Point mutants of a minibinder against an RNase H type-1 domain-containing protein

The target was an RNase H type-1 domain-containing protein from leotiomyceta, and the sequence used may be a single domain of it. Its binding site consisted mainly of a largely hydrophobic helix face and the strands beside it.

Target sequence: MVFTDGSFANNQDLSSQLGYLLVLVNESDYDTQGGKFHIRGNVIHWSSTKCKRVTRSVLASETYGMVSGVDIAIAIQTTLKMITERLGLPPIPLIVCTDSYSLYECLVKLGTTNEKRLMIDIMSLRQSYERREIAEIRWINGHDNPADAFTKATPNRALERFIDTNELSIRVEGSVQRAPE

Starting minibinder, 94 residues: DKKLRRKIDKALYKSFMVHASGDPDALEKVEKILKKELGKDLKKVIKKIEKKAKKDKIVKKIYDLGQGEEKGLTSDEKVIDLIAFLFIAAMELN

Computed backbone of the complex, before any changes:
């Protein structure tokens, strides 16, 4: 599972900060309304980097944050697939979480943006989703996004809770599951 | 216990990235990562996995892979077996 975030022009020099959290977790679902999921597991990797590109929107920073996290997760997924096959285990799905509705809409509901350069990255992420490299994209509540700690001066407490307990409950604002192949 | 878990997670990530890069020296580099990140704690991890292998078929498979002297394994197969050991250690010791 990878949590992604980007902050628009939030640094002192007005550059954007990109962040992601890569976790290896077991998931449970206790949702009766509004959607929640619960994770228990390990932080494998995290990143907080200054975006070298000039960003012109919130959507651009969120998109670049997600591309960075997804690229690493897909590289790891190839090796992880070989491991699960060797052990006789089922494949472990890649789930991508964002708190950006605009990005979620672009990826899942086929929304568009006026930034033509950004559409290249969005279409690449869509292709990864269509190819089943990304099993699921979830729009989550921003207060529950642990990646917030990598992009914000005053972050939410989701990452702190996860590090302290190895568990986190996350509110889902929207998701689209596909039938397994 | 948290310190050991963190060491295992770090070793696992670094080993994933070495394998994903397609490095022809991946086996040597993954072995160095195990020594650098785990060091003396590697024996402790092996003992904990051995204890769990008595009760779990999947854990027993990886323990036996780590103990077996199978001849004819390629360098790539050996790398996958080492990373699989770290993966099980990360999942079982959380």
């Amino acid at each position: 599972m990878v949590f992604t975030d980007g902050s628009f022009a939030n640094n002192q020099d007005l550059s954007s900060q990109l962040g992601y959290l890569l976790v290896l977790v077991n998931e449970s679902d206790y949702d009766t309304q509004g959607g929640k999921f619960h994770i228990r597991g390990n932080v494998i990797h995290w990143s907080s980097t200054k975006c070298k590109r000039v960003t012109r929107s919130v959507l651009a920073s969120e998109t670049y944050g997600m591309v960075s996290g997804v690229d690493i997760a897909i590289a790891i997924q190839t090796t992880l697939k070989m491991i699960t096959e060797r052990l006789g285990l089922p494949p472990i799905p890649l789930i991508v979480c964002t708190d950006s509705y605009s990005l979620y809409e672009c990826l899942v509901k086929l929304g568009t943006t006026n930034e033509k350069r950004l559409m290249i990255d969005i279409m690449s992420l869509r292709q990864s989703y269509e190819r089943r490299e990304i099993a699921e994209i979830r729009w989550i509540n921003g207060h529950d996004n642990p990646a917030d700690a990598f992009t914000k001066a005053t972050p939410n407490r989701a990452l702190e809770r996860f590090i302290d307990t190895n568990e986190l409950s996350i509110r889902v604002e929207g998701s689209v599951q596909r039938a397994p192949e | 216990d948290k310190k050991l878990r963190r060491k295992i997670d770090k070793a696992l990530y670094k080993s994933f990235m070495v394998h994903a890069s397609g490095d022809p020296d991946a086996l040597e580099k993954v072995e160095k990562i195990l020594k650098k990140e785990l060091g003396k704690d590697l024996k402790k991890v092996i003992k904990k996995i051995e204890k769990k292998a008595k009760k779990d078929k999947i854990v027993k498979k990886i323990y036996d892979l780590g103990q077996g002297e199978e001849k004819g394994l390629t360098s790539d197969e050996k790398v996958i077996d080492l990373i699989a050991f770290l993966f099980i250690a990360a999942m079982e010791l959380n």

The target helix presented I72, I76, T79, L80, M82, I83, R86 and L87, while the strands supplied L22, L24 and the stretch from N42 to H45. The binder met this surface chiefly with its helices 1 and 5. All structures and binding outcomes here came from computation, not experiment. Each mutant was built on the current lead, the best design up to that point, and compared with it. Mutated positions always refer to the binder.

The first mutant changed F to D at position 87, in helix 5, where the phenylalanine lay among target L24, L80, I83, L87 and I92. It was predicted to bind worse, and the starting design remained the current lead. No reliable binding pose emerged. Aspartate is short and charged, so it probably could neither fill this hydrophobic pocket nor make up for the water it would shed on entering.

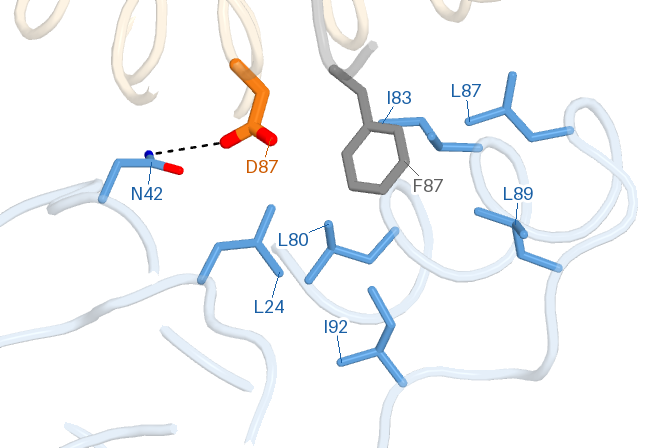
F to D at binder position 87, with the old side chain in gray, the new one in orange, and target residues including L24, L80, I83, L87 and I92 in blue. Dashes in these pictures mark polar contacts in a single prediction; the description keeps to bonds found in a majority of the models.

The next mutant paired R to L at position 6 with I to L at position 88. Binder R6, in helix 1, only grazed target V43, I44 and W46, while I88, in helix 5, rested on target L87. The pair was computed to be unfavorable and was dropped. Neither leucine held a steady target contact, and packing was lost between binder D9 and target N42 and between binder F87 and target I83. Either mutation could have loosened the fit.

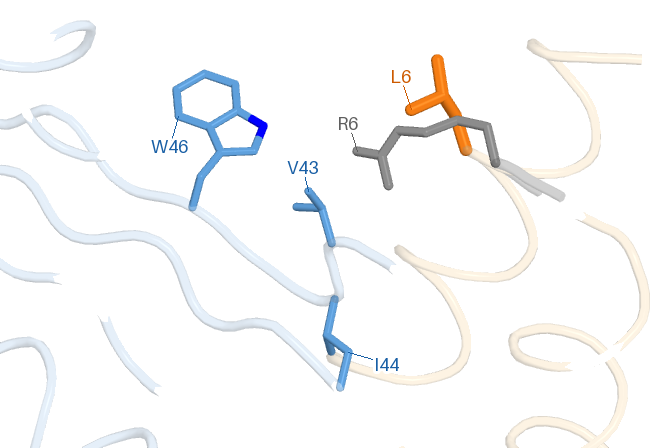
R to L at binder position 6, beside target V43, I44 and W46.

In helix 1, F to L at position 16 replaced a ring that touched target I76, T79, L80 and I83. This mutation was expected to enhance affinity, and the mutant became the current lead. Leucine kept target I76, T79 and L80. Nearby, binder Y13 traded target I76 for L22 and I72, and binder D9 gained a hydrogen bond to target N42, although binder I83 left target T79. The smaller hydrophobic side chain may have let helix 1 settle better against the strands.

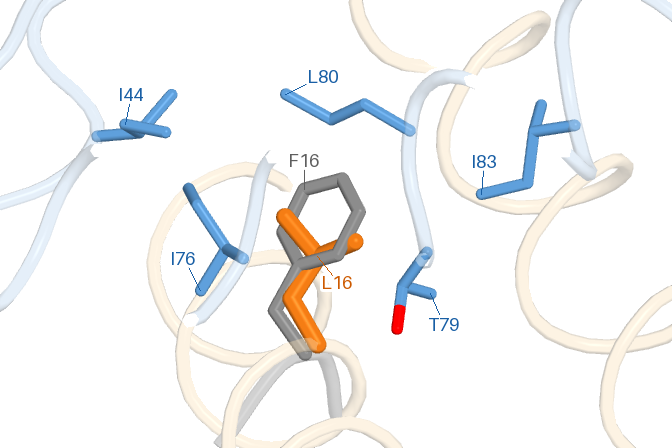
F to L at binder position 16, with target I44, I76, T79, L80 and I83.

Binder I80, in helix 5, lay against target M82, I83 and R86. With I to N at position 80, the design was predicted to bind far worse, and it could not be placed on the target with confidence. A polar amide was probably a poor substitute for the hydrocarbon that had covered the target's methionine and isoleucine.

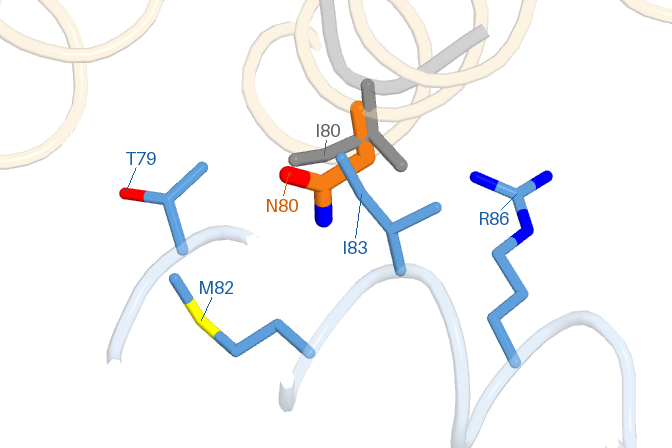
I to N at binder position 80, near target T79, M82, I83 and R86.

Y to P at position 13 replaced a helix 1 tyrosine that contacted target L22, I44, H45 and I72 and made a hydrogen bond to H45. The change was computed to be highly unfavorable, and the modelled complex was uncertain. Proline lacks both the aromatic ring and the backbone NH that a helix uses for hydrogen bonding, so it may have damaged packing and helix shape together.

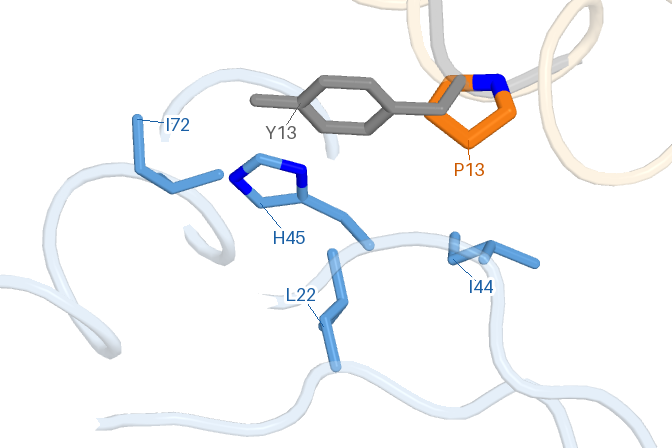
Y to P at binder position 13, laid onto the earlier design's pose, with target L22, I44, H45 and I72.

Another mutant carried F to R at position 87, where the ring still occupied the pocket of target L24, L80, I83, L87 and I92. It was expected to reduce affinity sharply. Arginine retained only target L24, and binder Y13 slipped from target L22 and I72 back to I76. As with aspartate, a charged group seemed ill suited to the pocket, even on a long side chain.

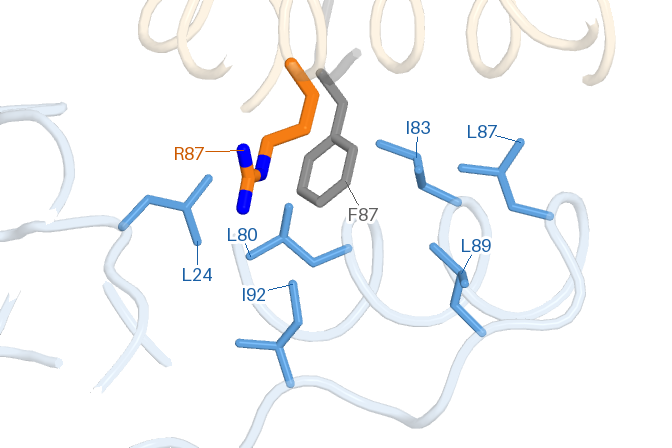
F to R at binder position 87, among target L24, L80, I83, L87, L89 and I92.

Two helix 1 mutations came together, D to H at position 9 and A to Y at position 20. The aspartate had a hydrogen bond to target N42 and also touched I44, and the alanine sat against target I76. This mutant was predicted to bind much worse, with no trustworthy pose. Loss of the hydrogen bond and crowding by the tyrosine were both plausible causes, which this mutant alone could not separate.

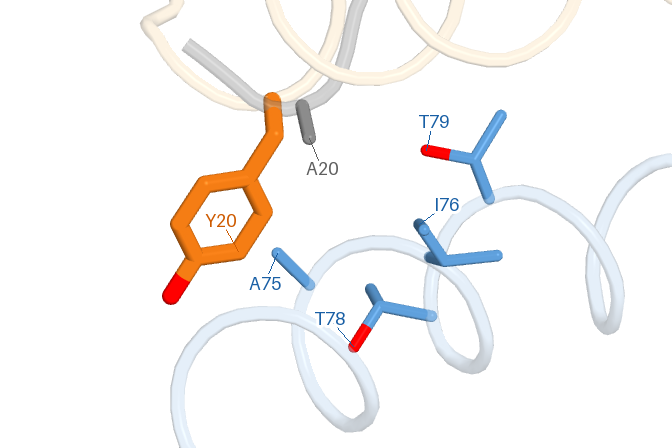
A to Y at binder position 20, facing target A75, I76, T78 and T79.

In helix 5, A to W at position 84 replaced a methyl group in contact with target L87. The mutation was computed to be strongly unfavorable. No dependable arrangement of the two proteins was found, possibly because the indole ring needed more room than the closely apposed helices allowed.

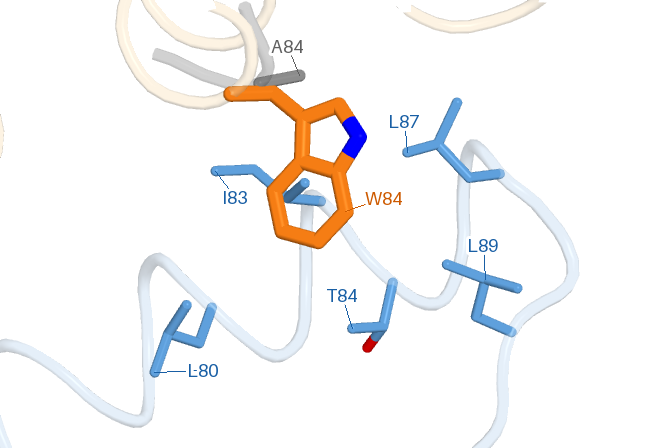
A to W at binder position 84, with target L80, I83, T84, L87 and L89.

The same alanine, still against target L87, was then changed by A to L at position 84. Leucine was also expected to reduce affinity greatly, and the pose was again uncertain. Since an aromatic and an aliphatic replacement had fared alike, the likely limit was size, and added hydrophobic surface did not compensate.

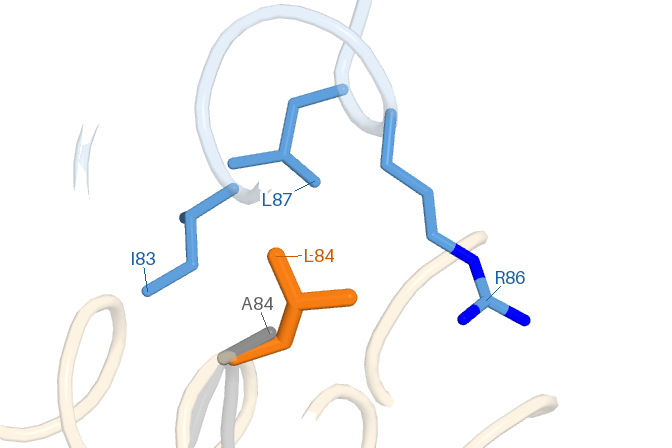
A to L at binder position 84, next to target I83, R86 and L87.

L to F at position 16 was combined with F to L at position 87. Binder L16 had touched target I76, T79 and L80, and binder F87 had filled the pocket between target L24 and the helix. The exchange was predicted to bind worse. The new F16 added target I44, but the leucine at 87 reached only target L24, and binder D9 lost target N42 and I44. Both mutations may have contributed, since one reversed an earlier gain and the other appeared to underfill the pocket.

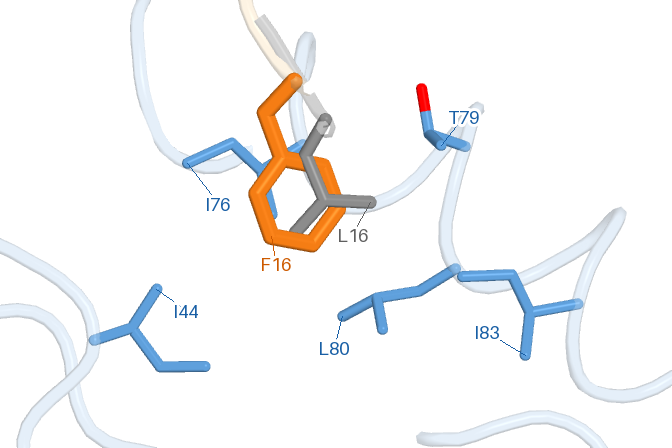
L to F at binder position 16, with target I44, I76, T79, L80 and I83.

The following mutant carried H to N at position 19 and A to M at position 84. Binder H19, in helix 1, had formed a hydrogen bond to target T79 and leaned on M82, while A84 met target L87. Together the mutations were computed to be very unfavorable, and no convincing complex resulted. Methionine fitted the pattern of crowding at 84, but loss of the histidine contacts could also have mattered.

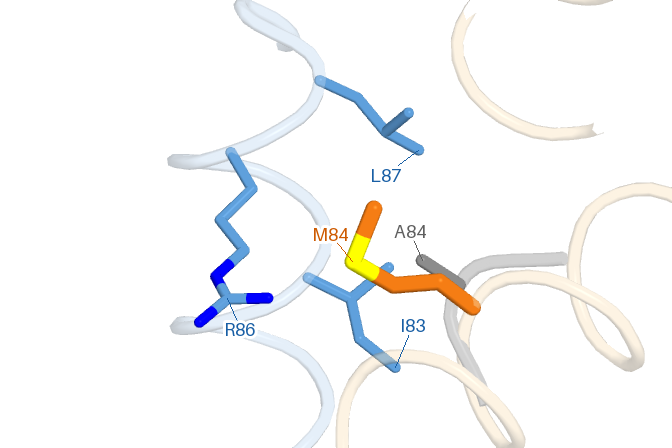
A to M at binder position 84, beside target I83, R86 and L87.

L to A at position 16 came with D to G at position 76. The leucine had contacted target I76, T79 and L80, whereas binder D76, in helix 5, had no lasting target contact. This combination was expected to reduce affinity substantially. Alanine kept only target T79, adding a backbone hydrogen bond to it, and glycine made no steady contact. Binder Y13 lost target L22 and I72. Alanine may have been too small for this patch, though glycine could also have destabilized helix 5.

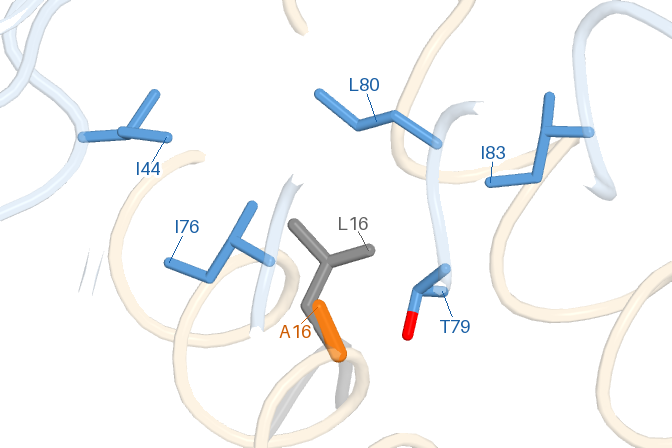
L to A at binder position 16, near target I44, I76, T79, L80 and I83.

A to Y at position 20 was then made by itself, at the alanine that rested on target I76. The mutant was predicted to bind far worse and had no well-defined pose. The tyrosine was thus enough for a large predicted loss without the mutation at position 9, probably because helix 1 ran too close to the target here to admit a ring.

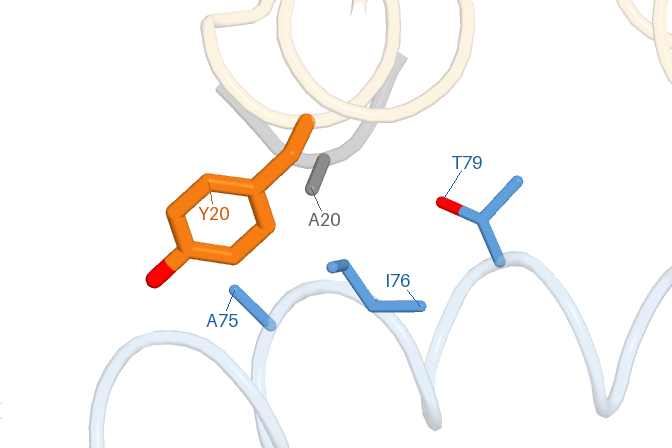
A to Y at binder position 20, with target A75, I76 and T79.

Y to F at position 13 was paired with I to V at position 88. The tyrosine had lain against target L22, I44, H45 and I72, with a hydrogen bond to H45, and the isoleucine against target L87. The pair was computed to be favorable, and both mutations joined L16 in the current lead. Phenylalanine kept the same packing partners without the hydrogen bond, valine still reached target L87, and binder K2 gained a salt bridge to target D164. The hydroxyl therefore seemed dispensable, but the gain could not be assigned to either mutation alone.

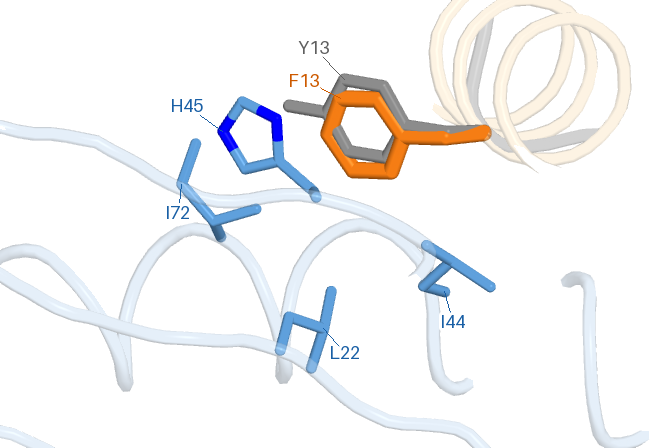
Y to F at binder position 13, among target L22, I44, H45 and I72.

In helix 4, I to A at position 62 shortened another side chain that contacted target L87. This mutant was predicted to bind better and became the current lead. Alanine only brushed target L87, and binder I58 lost its contact with that residue. Binder K61 now lay against it, but gave up a hydrogen bond to the backbone of target R86 and came near that arginine's like charge. These contacts did not readily explain the gain.

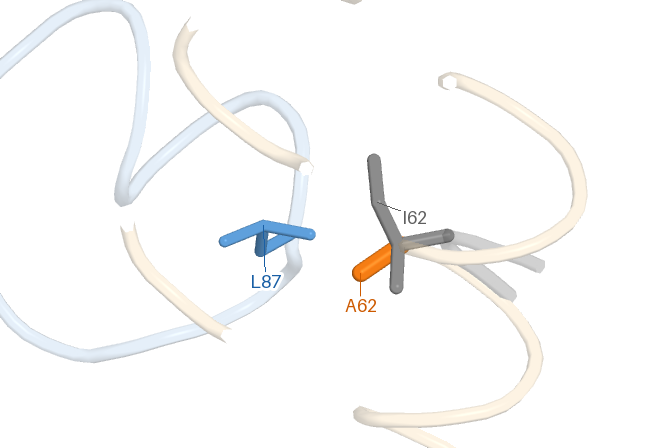
I to A at binder position 62, beside target L87.

The next mutant combined L to K at position 12 with A to L at position 90. Binder L12, in helix 1, had light contact with target L24 and I44, and A90, in helix 5, had a backbone hydrogen bond to target N42. The mutations were expected to reduce affinity severely, and the binder's placement became unreliable. A charge near hydrophobic strand residues, extra bulk near target N42, or both might have been responsible.

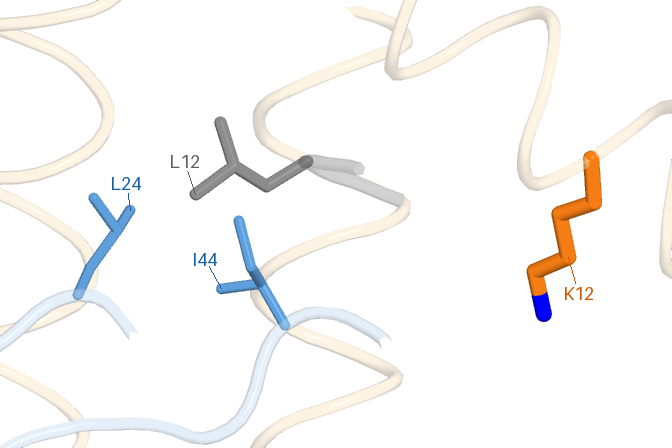
L to K at binder position 12, laid onto the earlier design's pose, with target L24 and I44.

L to F at position 16 and F to L at position 87 were made again, now alongside binder F13, A62 and V88. As before, L16 had touched target I76, T79 and L80, and F87 had touched target L24, L80, I83, L87 and I92. This time the pair was computed to be strongly unfavorable. F16 added target I83, but the leucine at 87 again held only target L24, and the links from binder K2 to target D164 and from binder D9 to target N42 disappeared. A ring at 16 apparently could not stand in for one at 87.

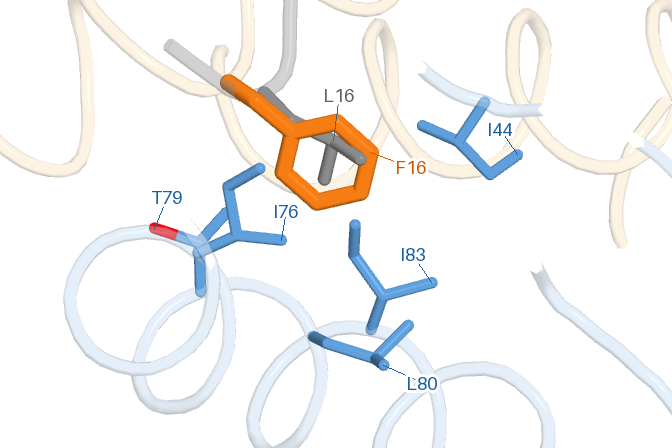
L to F at binder position 16, facing target I44, I76, T79, L80 and I83.

D to Q at position 81 neutralized a helix 5 residue that formed a salt bridge with target R86. Predicted binding was essentially unchanged, and the current lead kept its aspartate. Glutamine hardly reached target R86, binder I80 lost target I83 and R86, and binder K61 no longer sat close to the arginine's charge. The salt bridge may have been worth little, or reduced repulsion may have offset the losses.

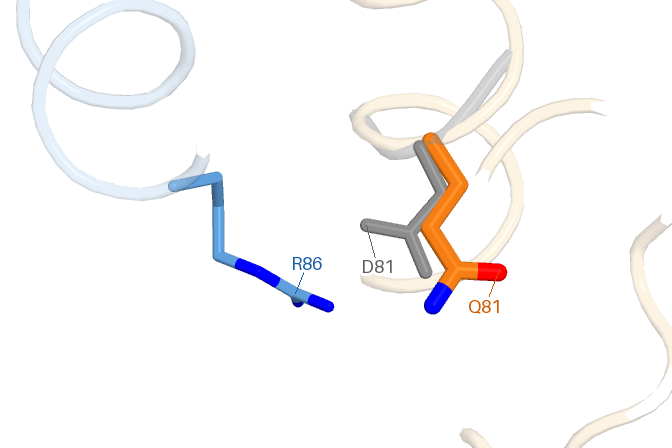
D to Q at binder position 81, next to target R86.

The best design overall carried Y to F at position 13, F to L at position 16, I to A at position 62 and I to V at position 88. It was predicted to bind far better than the starting design, and its interface was modelled with confidence.

Final sequence: DKKLRRKIDKALFKSLMVHASGDPDALEKVEKILKKELGKDLKKVIKKIEKKAKKDKIVKKAYDLGQGEEKGLTSDEKVIDLIAFLFVAAMELN

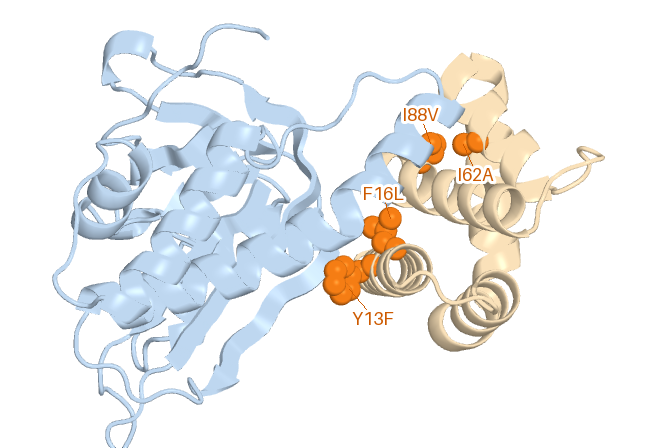
The whole final complex, with the target in pale blue, the binder in pale orange and the side chains that differ from the start as orange spheres.

Against this target, the predictions favored a hydrophobic binder face with closely matched side-chain sizes. On helix 5, that meant phenylalanine at 87 for the pocket of target L24, L80, I83, L87 and I92, and isoleucine at 80 over target M82 and I83. On helix 1, it meant an aromatic ring at 13 against target L22, I44, H45 and I72, with no need for a hydroxyl, and leucine in preference to phenylalanine at 16. Alanine was favored at binder positions 20 and 84, where space appeared tight, and at 62 for less clear reasons.

Polar contacts bordered this core, joining binder K2, D9, H19 and D81 to target D164, N42, T79 and R86, respectively. Only D81 was mutated alone, and it proved replaceable by glutamine in the models. The predictions argued against charge at binder position 87, a polar side chain at 80, proline at 13 and bulk at 20 or 84. Shrinking 87 to leucine or 16 to alanine also looked costly, though that evidence came only from double mutants.